The starting design is a 72-residue helical minibinder that rests its first and third helices against Cmr5, a type III-B CRISPR-associated protein from a Deltaproteobacteria bacterium.

The target reads: MPDLGQQRAAHAWRCVLQECSKEYTNLAKSAPALIMSNGLMPTLAFYKAKNKEHHQALLKHLLEWLKNRFSEIEKADFAATMKFLHSSESANYRRATEETLELLRWIRQFAPAISGDPAEE

The starting binder reads: DELRKELVKSLKEFERLVKEYQATGDKKIYEKIKESKKKIQEIAEKIAEKEGDPKVVEHVNAMMQAMLQAYQ

In silico complex, binder last:
């Protein structure tokens, strides 16, 4: 049975092979800073509101991982995840943030191999 | 692009082999991983030349190395 780090890497690998444009790669590069400055919930809401293909793809990949990690999340979708995060204790919210950041470290490492480097700004 | 589609297919096979090697320790699978890595590097070189972007090889090598290290 693979350990958590292996599961996280495998999820990221499959995510980038499924859907990874240069726009997705650029979004994944900026996501950790946005999470650290605004928080996990506002970041997920921002991606949901943008409704572009690459925002929806990255959002989907993050929500799937959070569902995998938190049995309290009923479905890997925006509404269920936000319900869990909104009502969660600070420890669970912090854990969800850490899991999202750790997944993004793998996604950021893998994505350029698939999409190529995005154009500078 | 057909080269990038080929890259994706080969990387899916690479992951499958790495997982199988971790589960079995089978030296035949280890040899298949080496063959898959070489094939993927060749595809990356063709992409880098066609697109004029030598970083493609660097990124693809880093991706494979990270996966191998995760399964160590």
């Amino acid at each position: 049975m693979p350990d958590l780090g292996q599961q996280r890497a495998a999820h990221a690998w499959r995510c980038v092979l499924q859907e990874c444009s240069k726009e997705y790669t650029n979004l994944a590069k900026s996501a950790p800073a946005l999470i650290m400055s605004n928080g996990l919930m506002p970041t997920l809401a921002f991606y949901k509101a943008k409704n572009k293909e690459h925002h929806q793809a990255l959002l989907k990949h993050l929500l799937e991982w959070l569902k995998n990690r938190f049995s309290e999340i009923e479905k890997a979708d925006f509404a269920a995840t936000m319900k869990f995060l909104h009502s969660s204790e600070s420890a669970n919210y912090r854990r969800a943030t850490e899991e999202t950041l750790e997944l993004l470290r793998w996604i950021r490492q893998f994505a350029p191999a698939i999409s190529g480097d995005p154009a500078e700004e | 692009d057909e080269l990038r589609k080929e890259l994706v297919k080969s990387l899916k096979e690479f992951e499958r082999l790495v997982k199988e090697y971790q589960a079995t320790g089978d030296k035949k699978i280890y040899e298949k991983i080496k063959e898959s890595k070489k094939k993927i590097q060749e595809i990356a070189e063709k992409i880098a030349e066609k697109e004029g972007d030598p970083k493609v090889v660097e990124h693809v090598n880093a991706m494979m190395q990270a996966m191998l290290q995760a399964y160590q």

The binder's Leu11, Phe14, Met63 and Met67 gather around the target's Trp13, and its Val8 lies against target Leu17. At the edges, binder Glu15 forms a salt bridge with target Arg14, and binder Arg4 hydrogen-bonds to the backbone of target Ile114. Every structure and binding outcome here is a computed prediction, with no affinity measurement behind it. Each step makes replacements in the binder, working from the best design so far and compared with it.

We begin with arginine in place of His59, which is predicted to impair binding. Both side chains lie against target Pro112, Ala113 and Asp117, but only histidine hydrogen-bonds to the aspartate. Losing that bond, along with binder Val60's contact with target Ala113, may explain the result. Histidine stays.

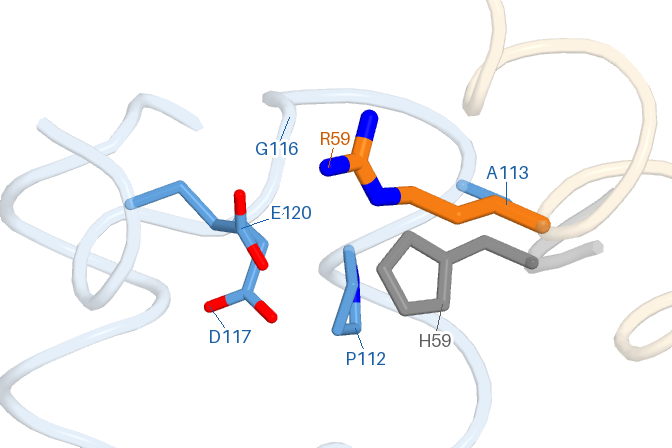
Arginine in place of His59 near target Pro112, Ala113 and Asp117, with the old side chain gray, the new one orange and target residues blue. These views use one predicted model apiece and draw its polar contacts as dashes; the text goes by what most predictions agree on, which may be fewer bonds.

Next come arginine in place of Lys19 and asparagine in place of Met63, together predicted to impair binding severely. The binder has no reliable placement. Met63 sat among target Trp13, Phe110, Ala113 and Ile114, greasy surroundings for a short polar amide, while position 19 stays positive near target Arg14. We cannot separate the two effects.

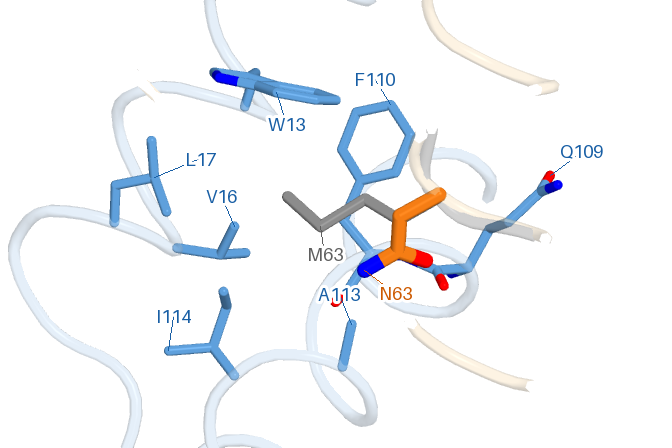
Asparagine in place of Met63, laid onto the earlier pose, near target Trp13, Phe110 and Ile114.

Leucine in place of both Val60 and Met67 is also predicted to impair binding greatly. Leu67 still meets target Trp13, but Leu60 only grazes target Ala113, and binder Val8, His59 and Met63 each lose a contact. Hydrophobic character alone apparently does not preserve the fit.

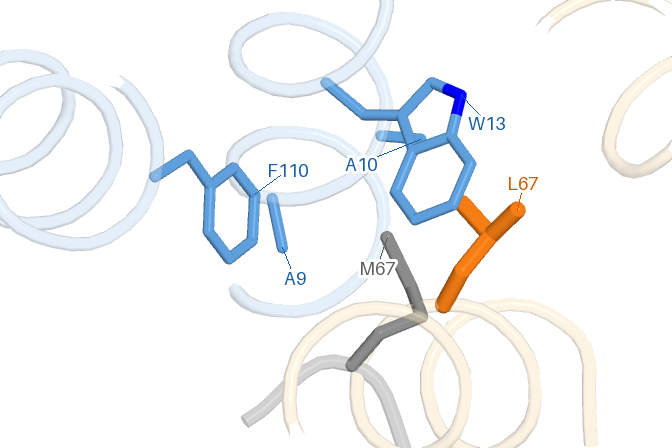
Leucine in place of Met67, beside target Ala9, Ala10, Trp13 and Phe110.

With leucine in place of Val8 and aspartate in place of Gln69, binding is predicted to improve. The longer Leu8 reaches target Ile114 as well as Leu17, and Asp69 brushes target Gln6. The binder also shifts: its Arg4 trades the backbone of target Ile114 for that of Pro112, its His59 bonds to the backbone of target Gln109, and its Glu15 bonds to target Trp13, which binder Leu11 and Phe14 leave. Either replacement could be responsible, and both are carried forward.

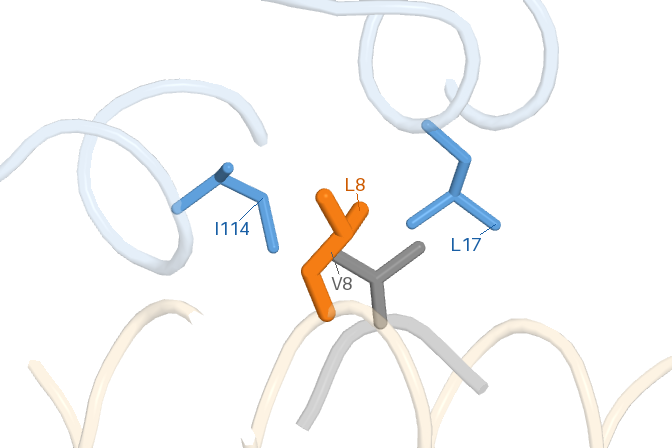
Leucine in place of Val8, with target Leu17 and Ile114.

Serine in place of Glu15 is predicted to impair binding sharply. It still touches target Trp13, but gives up the hydrogen bond to that ring and the salt bridge to target Arg14. Binder Tyr71 loses its bond to the same arginine. These polar links seem to matter in this design, so glutamate remains.

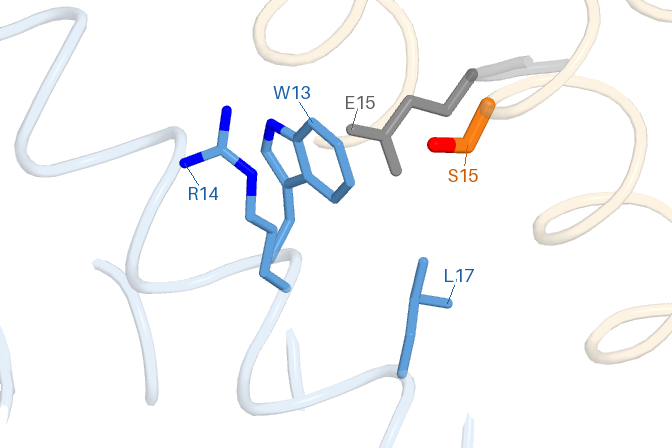
Serine in place of Glu15, facing target Trp13, Arg14 and Leu17.

Now take serine in place of Glu15 again, with arginine in place of Ala48 and methionine in place of Ala62. This combination is predicted to improve binding. Ser15 forfeits the same bonds, so its companions, singly or together, must more than compensate. Met62 lies against target Gln109 as alanine did, perhaps covering more surface, and binder Met67 gains target Leu17. Arg48, on the second helix, has no lasting target contact. The contacts explain the gain only partly, but all three enter the best design so far.

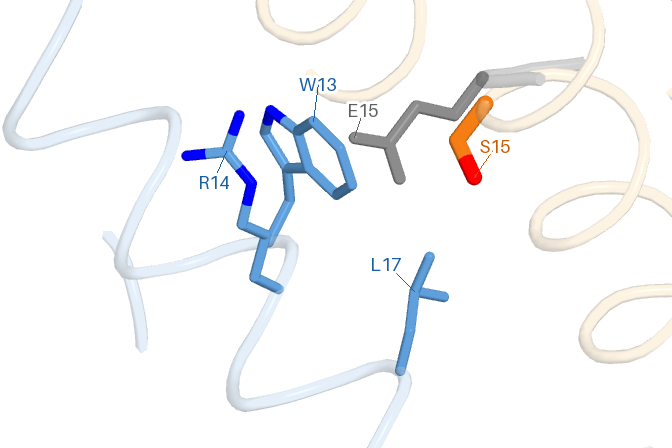
Serine in place of Glu15 in the triple variant, with target Trp13, Arg14 and Leu17.

The following step puts phenylalanine in place of Leu7, threonine in place of Ser15 and leucine in place of Tyr71. It is predicted to impair binding heavily, leaving no dependable arrangement. Tyr71 lay against target Trp13 and hydrogen-bonded to Arg14, a bond leucine cannot make. Added bulk at the other two positions may contribute too.

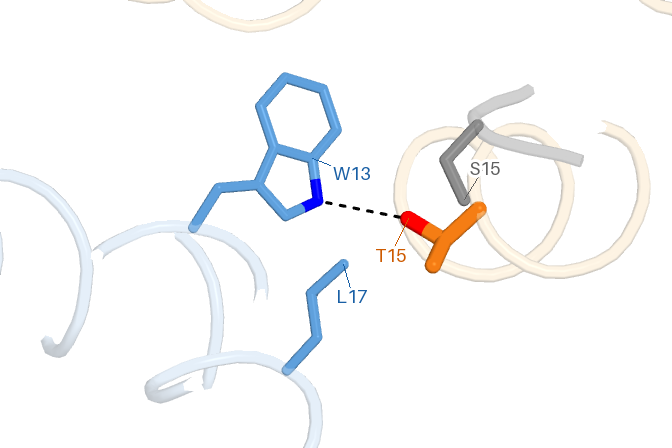
Threonine in place of Ser15, near target Trp13 and Leu17.

Leucine in place of Ser15, on its own, is predicted to impair binding. It keeps contact with target Trp13, and binder Leu8 gains target Cys20. However, binder Lys12, Met62 and Tyr71 lose their links to target Leu17, Gln109 and Arg14 respectively, suggesting that leucine unsettles the surrounding fit.

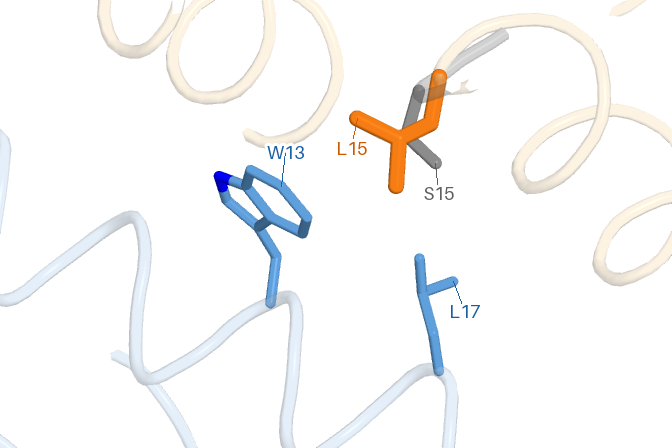
Leucine in place of Ser15, beside target Trp13 and Leu17.

For glutamine in place of Leu11 with leucine in place of Met67, the prediction is greatly impaired binding. No convincing complex emerges. Met67 spanned target Trp13 and Leu17, which a shorter, branched chain may struggle to do. Leu11 hardly reached the target, though a polar residue there could disturb the binder's own packing.

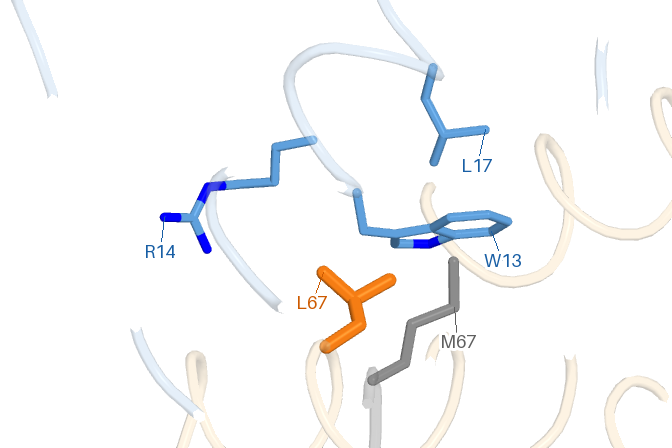
Leucine in place of Met67, with target Trp13, Arg14 and Leu17.

Phenylalanine in place of Leu8 and asparagine in place of Gln72 are together predicted to impair binding badly, and the placement becomes uncertain. A rigid ring may not fit against target Leu17 and Ile114. The shorter amide may also fall short of Gln72's hydrogen-bond partners, target Gln6 and the backbone of target Met1.

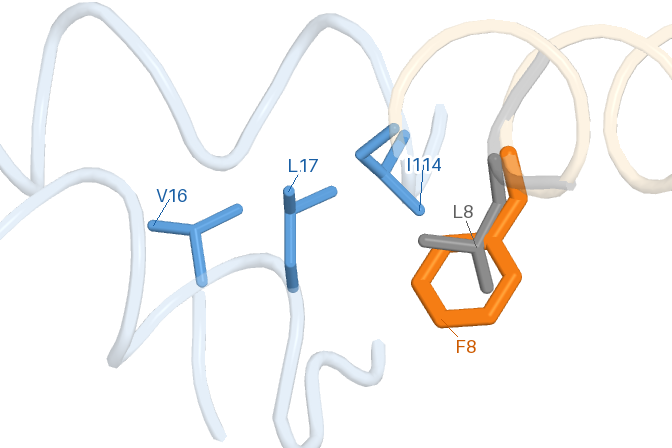
Phenylalanine in place of Leu8, near target Val16, Leu17 and Ile114.

Lysine in place of Ser15 is predicted to impair binding steeply. Contact with target Trp13 survives, but binder Lys12 leaves target Leu17 and binder Tyr71 loses its bond to target Arg14. Leucine caused these losses too, and lysine's positive charge near that arginine plausibly adds a further cost.

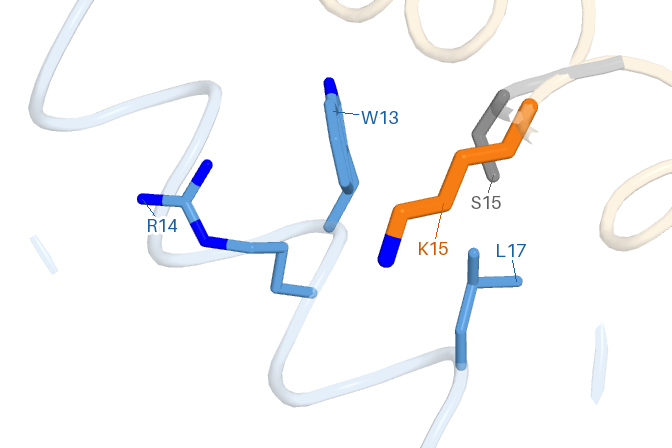
Lysine in place of Ser15, facing target Trp13, Arg14 and Leu17.

When we put leucine in place of Asp69, binding is predicted to be severely impaired. The binder no longer settles into a trustworthy position. Aspartate rested against target Gln6, and a polar side chain probably suits that neighbour better, although so modest a contact hardly explains so large a loss.

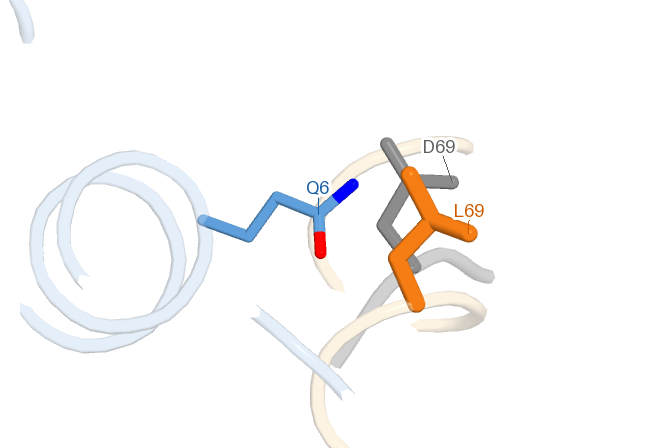
Leucine in place of Asp69, next to target Gln6.

Threonine in place of Arg4, paired with leucine in place of Val56, is predicted to impair binding greatly, with no credible placement. Arg4 hydrogen-bonded to the backbone of target Pro112 and Ala113, near a helix end where exposed carbonyls welcome a positive donor. Threonine probably cannot reach, but enlarging Val56 against target Ala113 could also hurt.

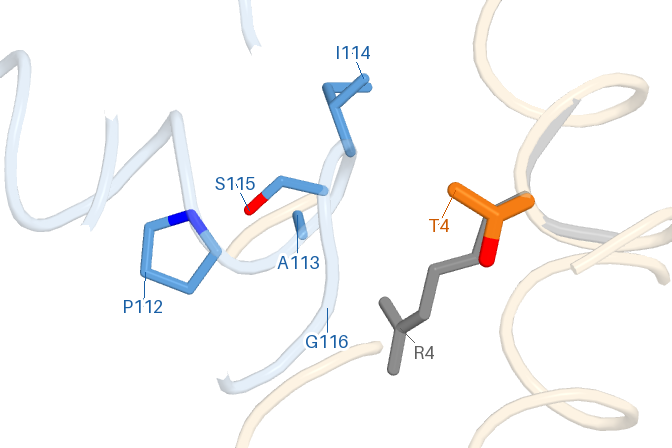
Threonine in place of Arg4, laid onto the earlier pose, beside target Pro112 through Gly116.

Then come glutamate in place of Arg4, asparagine in place of His59 and arginine in place of Met63. The set is predicted to impair binding drastically, and the complex is poorly defined. Glutamate cannot donate Arg4's hydrogen bonds, asparagine may miss the backbone of target Gln109, and arginine brings charge to target Trp13 and Phe110. Any of these could be at fault.

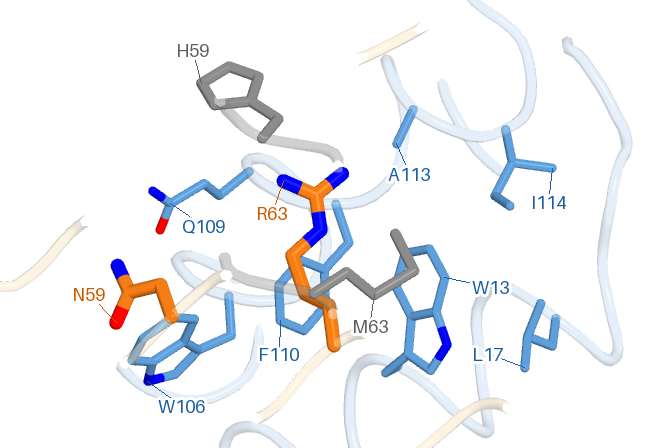
Arginine in place of Met63 and asparagine in place of His59, near target Trp13, Gln109 and Phe110.

Leucine in place of both Arg4 and Met63 is likewise predicted to impair binding strongly, again without a reliable arrangement. Leu4 has no side-chain donor for the target backbone. Leu63 stays hydrophobic but lacks methionine's reach and flexibility, and its share of the loss is unknown.

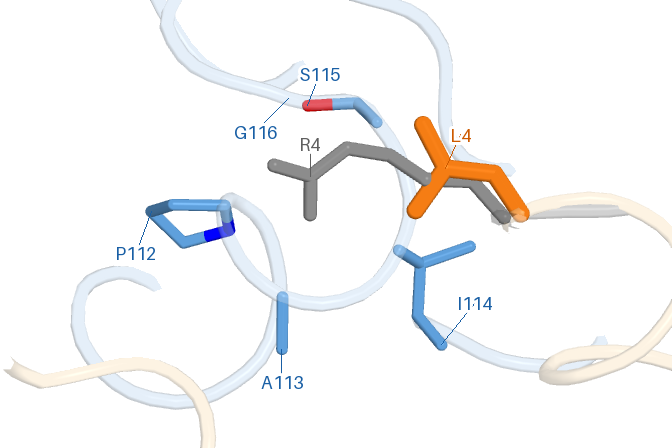
Leucine in place of Arg4, laid onto the earlier pose, alongside target Pro112 through Gly116.

Aspartate in place of Met63, with nothing else changed, is predicted to impair binding severely. The binder's position becomes indeterminate. Removing methionine from target Trp13 and Phe110 and burying a carboxylate there would likely cost both packing and hydration.

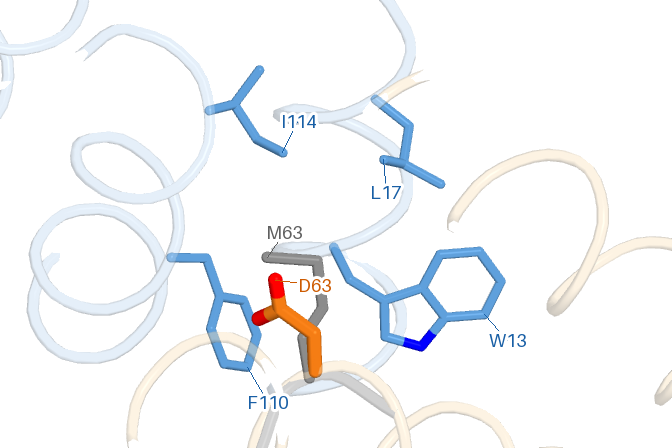
Aspartate in place of Met63, laid onto the earlier pose, among target Trp13, Leu17, Phe110 and Ile114.

Alanine in place of Leu11 and glutamine in place of Met67 together give a large predicted impairment of binding. The binder shifts, bringing its Ala11 against target Trp13 and Leu17, while Gln67 keeps target Trp13 but exchanges Leu17 for Ala9 and Ala10. Binder Leu7, Leu8 and Phe14 gain contacts, and Ser15, Met62 and Asp69 lose some. The new contacts evidently do not make up for the old fit.

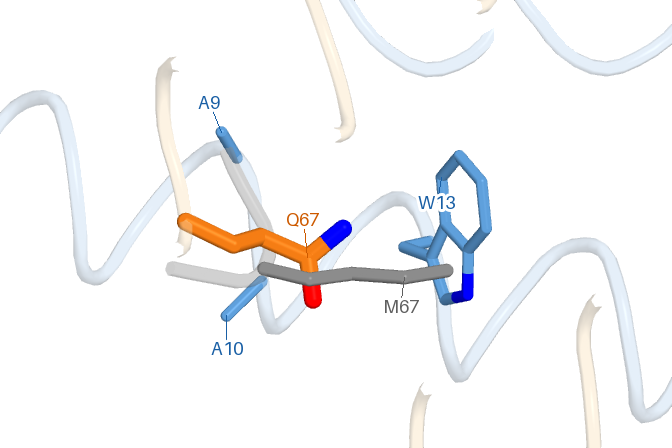
Glutamine in place of Met67, with the old binder laid onto the new pose, near target Ala9, Ala10 and Trp13.

We return to arginine in place of His59, and this time it is predicted to improve binding. Arginine keeps histidine's hydrogen bond to the backbone of target Gln109 and extends over target Pro112 and Ala113, though binder Val56 loses its contact with that alanine. Earlier, this replacement cost a bond to target Asp117; now there is no such bond to lose, which may explain the reversal. Arg59 is kept.

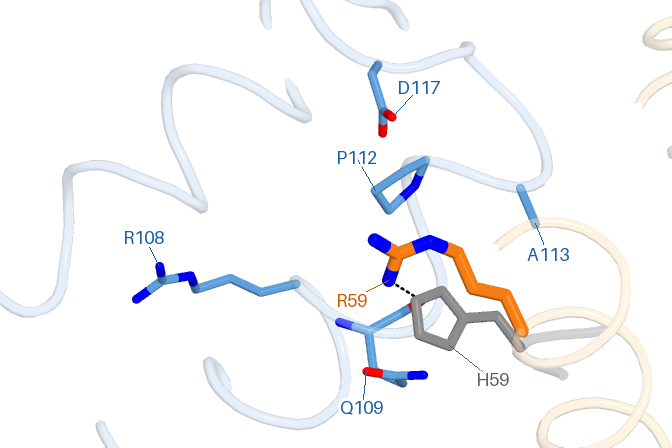
Arginine in place of His59, with target Gln109, Pro112, Ala113 and Asp117.

Threonine in place of Arg59, arginine in place of Met62 and glycine in place of Ala66 are jointly predicted to impair binding greatly. Arg62 adds a hydrogen bond to target Gln109, but Thr59 loses the bond to that residue's backbone. Gly66 gives up target Phe110, scarcely meets Trp13 and may loosen the helix. Binder Tyr71 also parts from target Trp13 and Arg14. None of the three is kept.

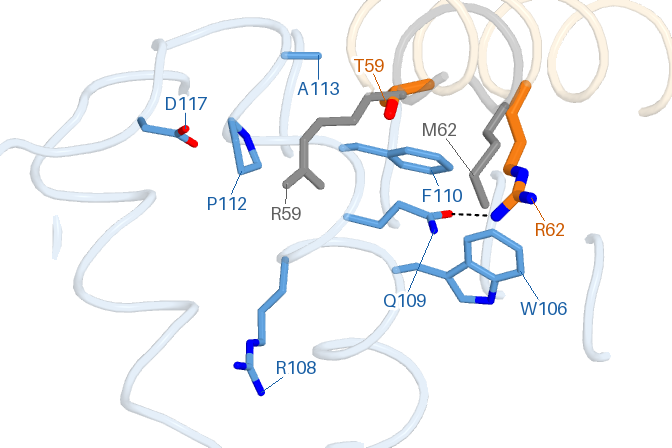
Threonine in place of Arg59 and arginine in place of Met62, near target Trp106, Gln109, Phe110 and Ala113.

The best design overall therefore carries Leu8, Ser15, Arg48, Arg59, Met62 and Asp69. It is predicted to bind far better than the start, with a confidently modelled interface.

Its sequence is: DELRKELLKSLKEFSRLVKEYQATGDKKIYEKIKESKKKIQEIAEKIREKEGDPKVVERVNMMMQAMLDAYQ

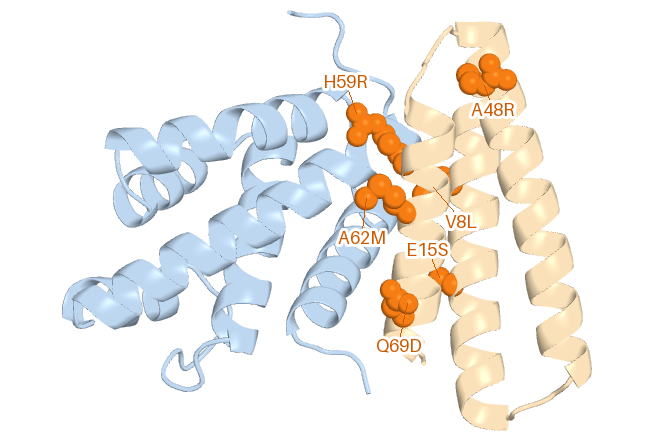
The final complex, with the target pale blue, the binder pale orange and side chains that differ from the start as orange spheres.

So what does this target want? The predictions favor hydrophobic cover for its Trp13, Leu17, Phe110 and Ile114, supplied by binder Leu8, Met63, Ala66, Met67 and Tyr71, with binder Met62 against target Trp106 and Gln109. Around that centre they favor long hydrogen-bond donors: binder Arg4 and Arg59 to the target backbone, Tyr71 to target Arg14, and Gln72 to target Met1 and Gln6. Many of these positions changed only in combination, so their individual importance is inferred.

The single replacements argue against a negative charge at binder position 63, leucine at 69, and leucine or lysine at 15. Serine at 15 is favored only in company with the replacements at 48 and 62, and arginine at 59 only in the later design. The predictions thus favor judging each side chain together with its neighbours and the way the binder currently sits.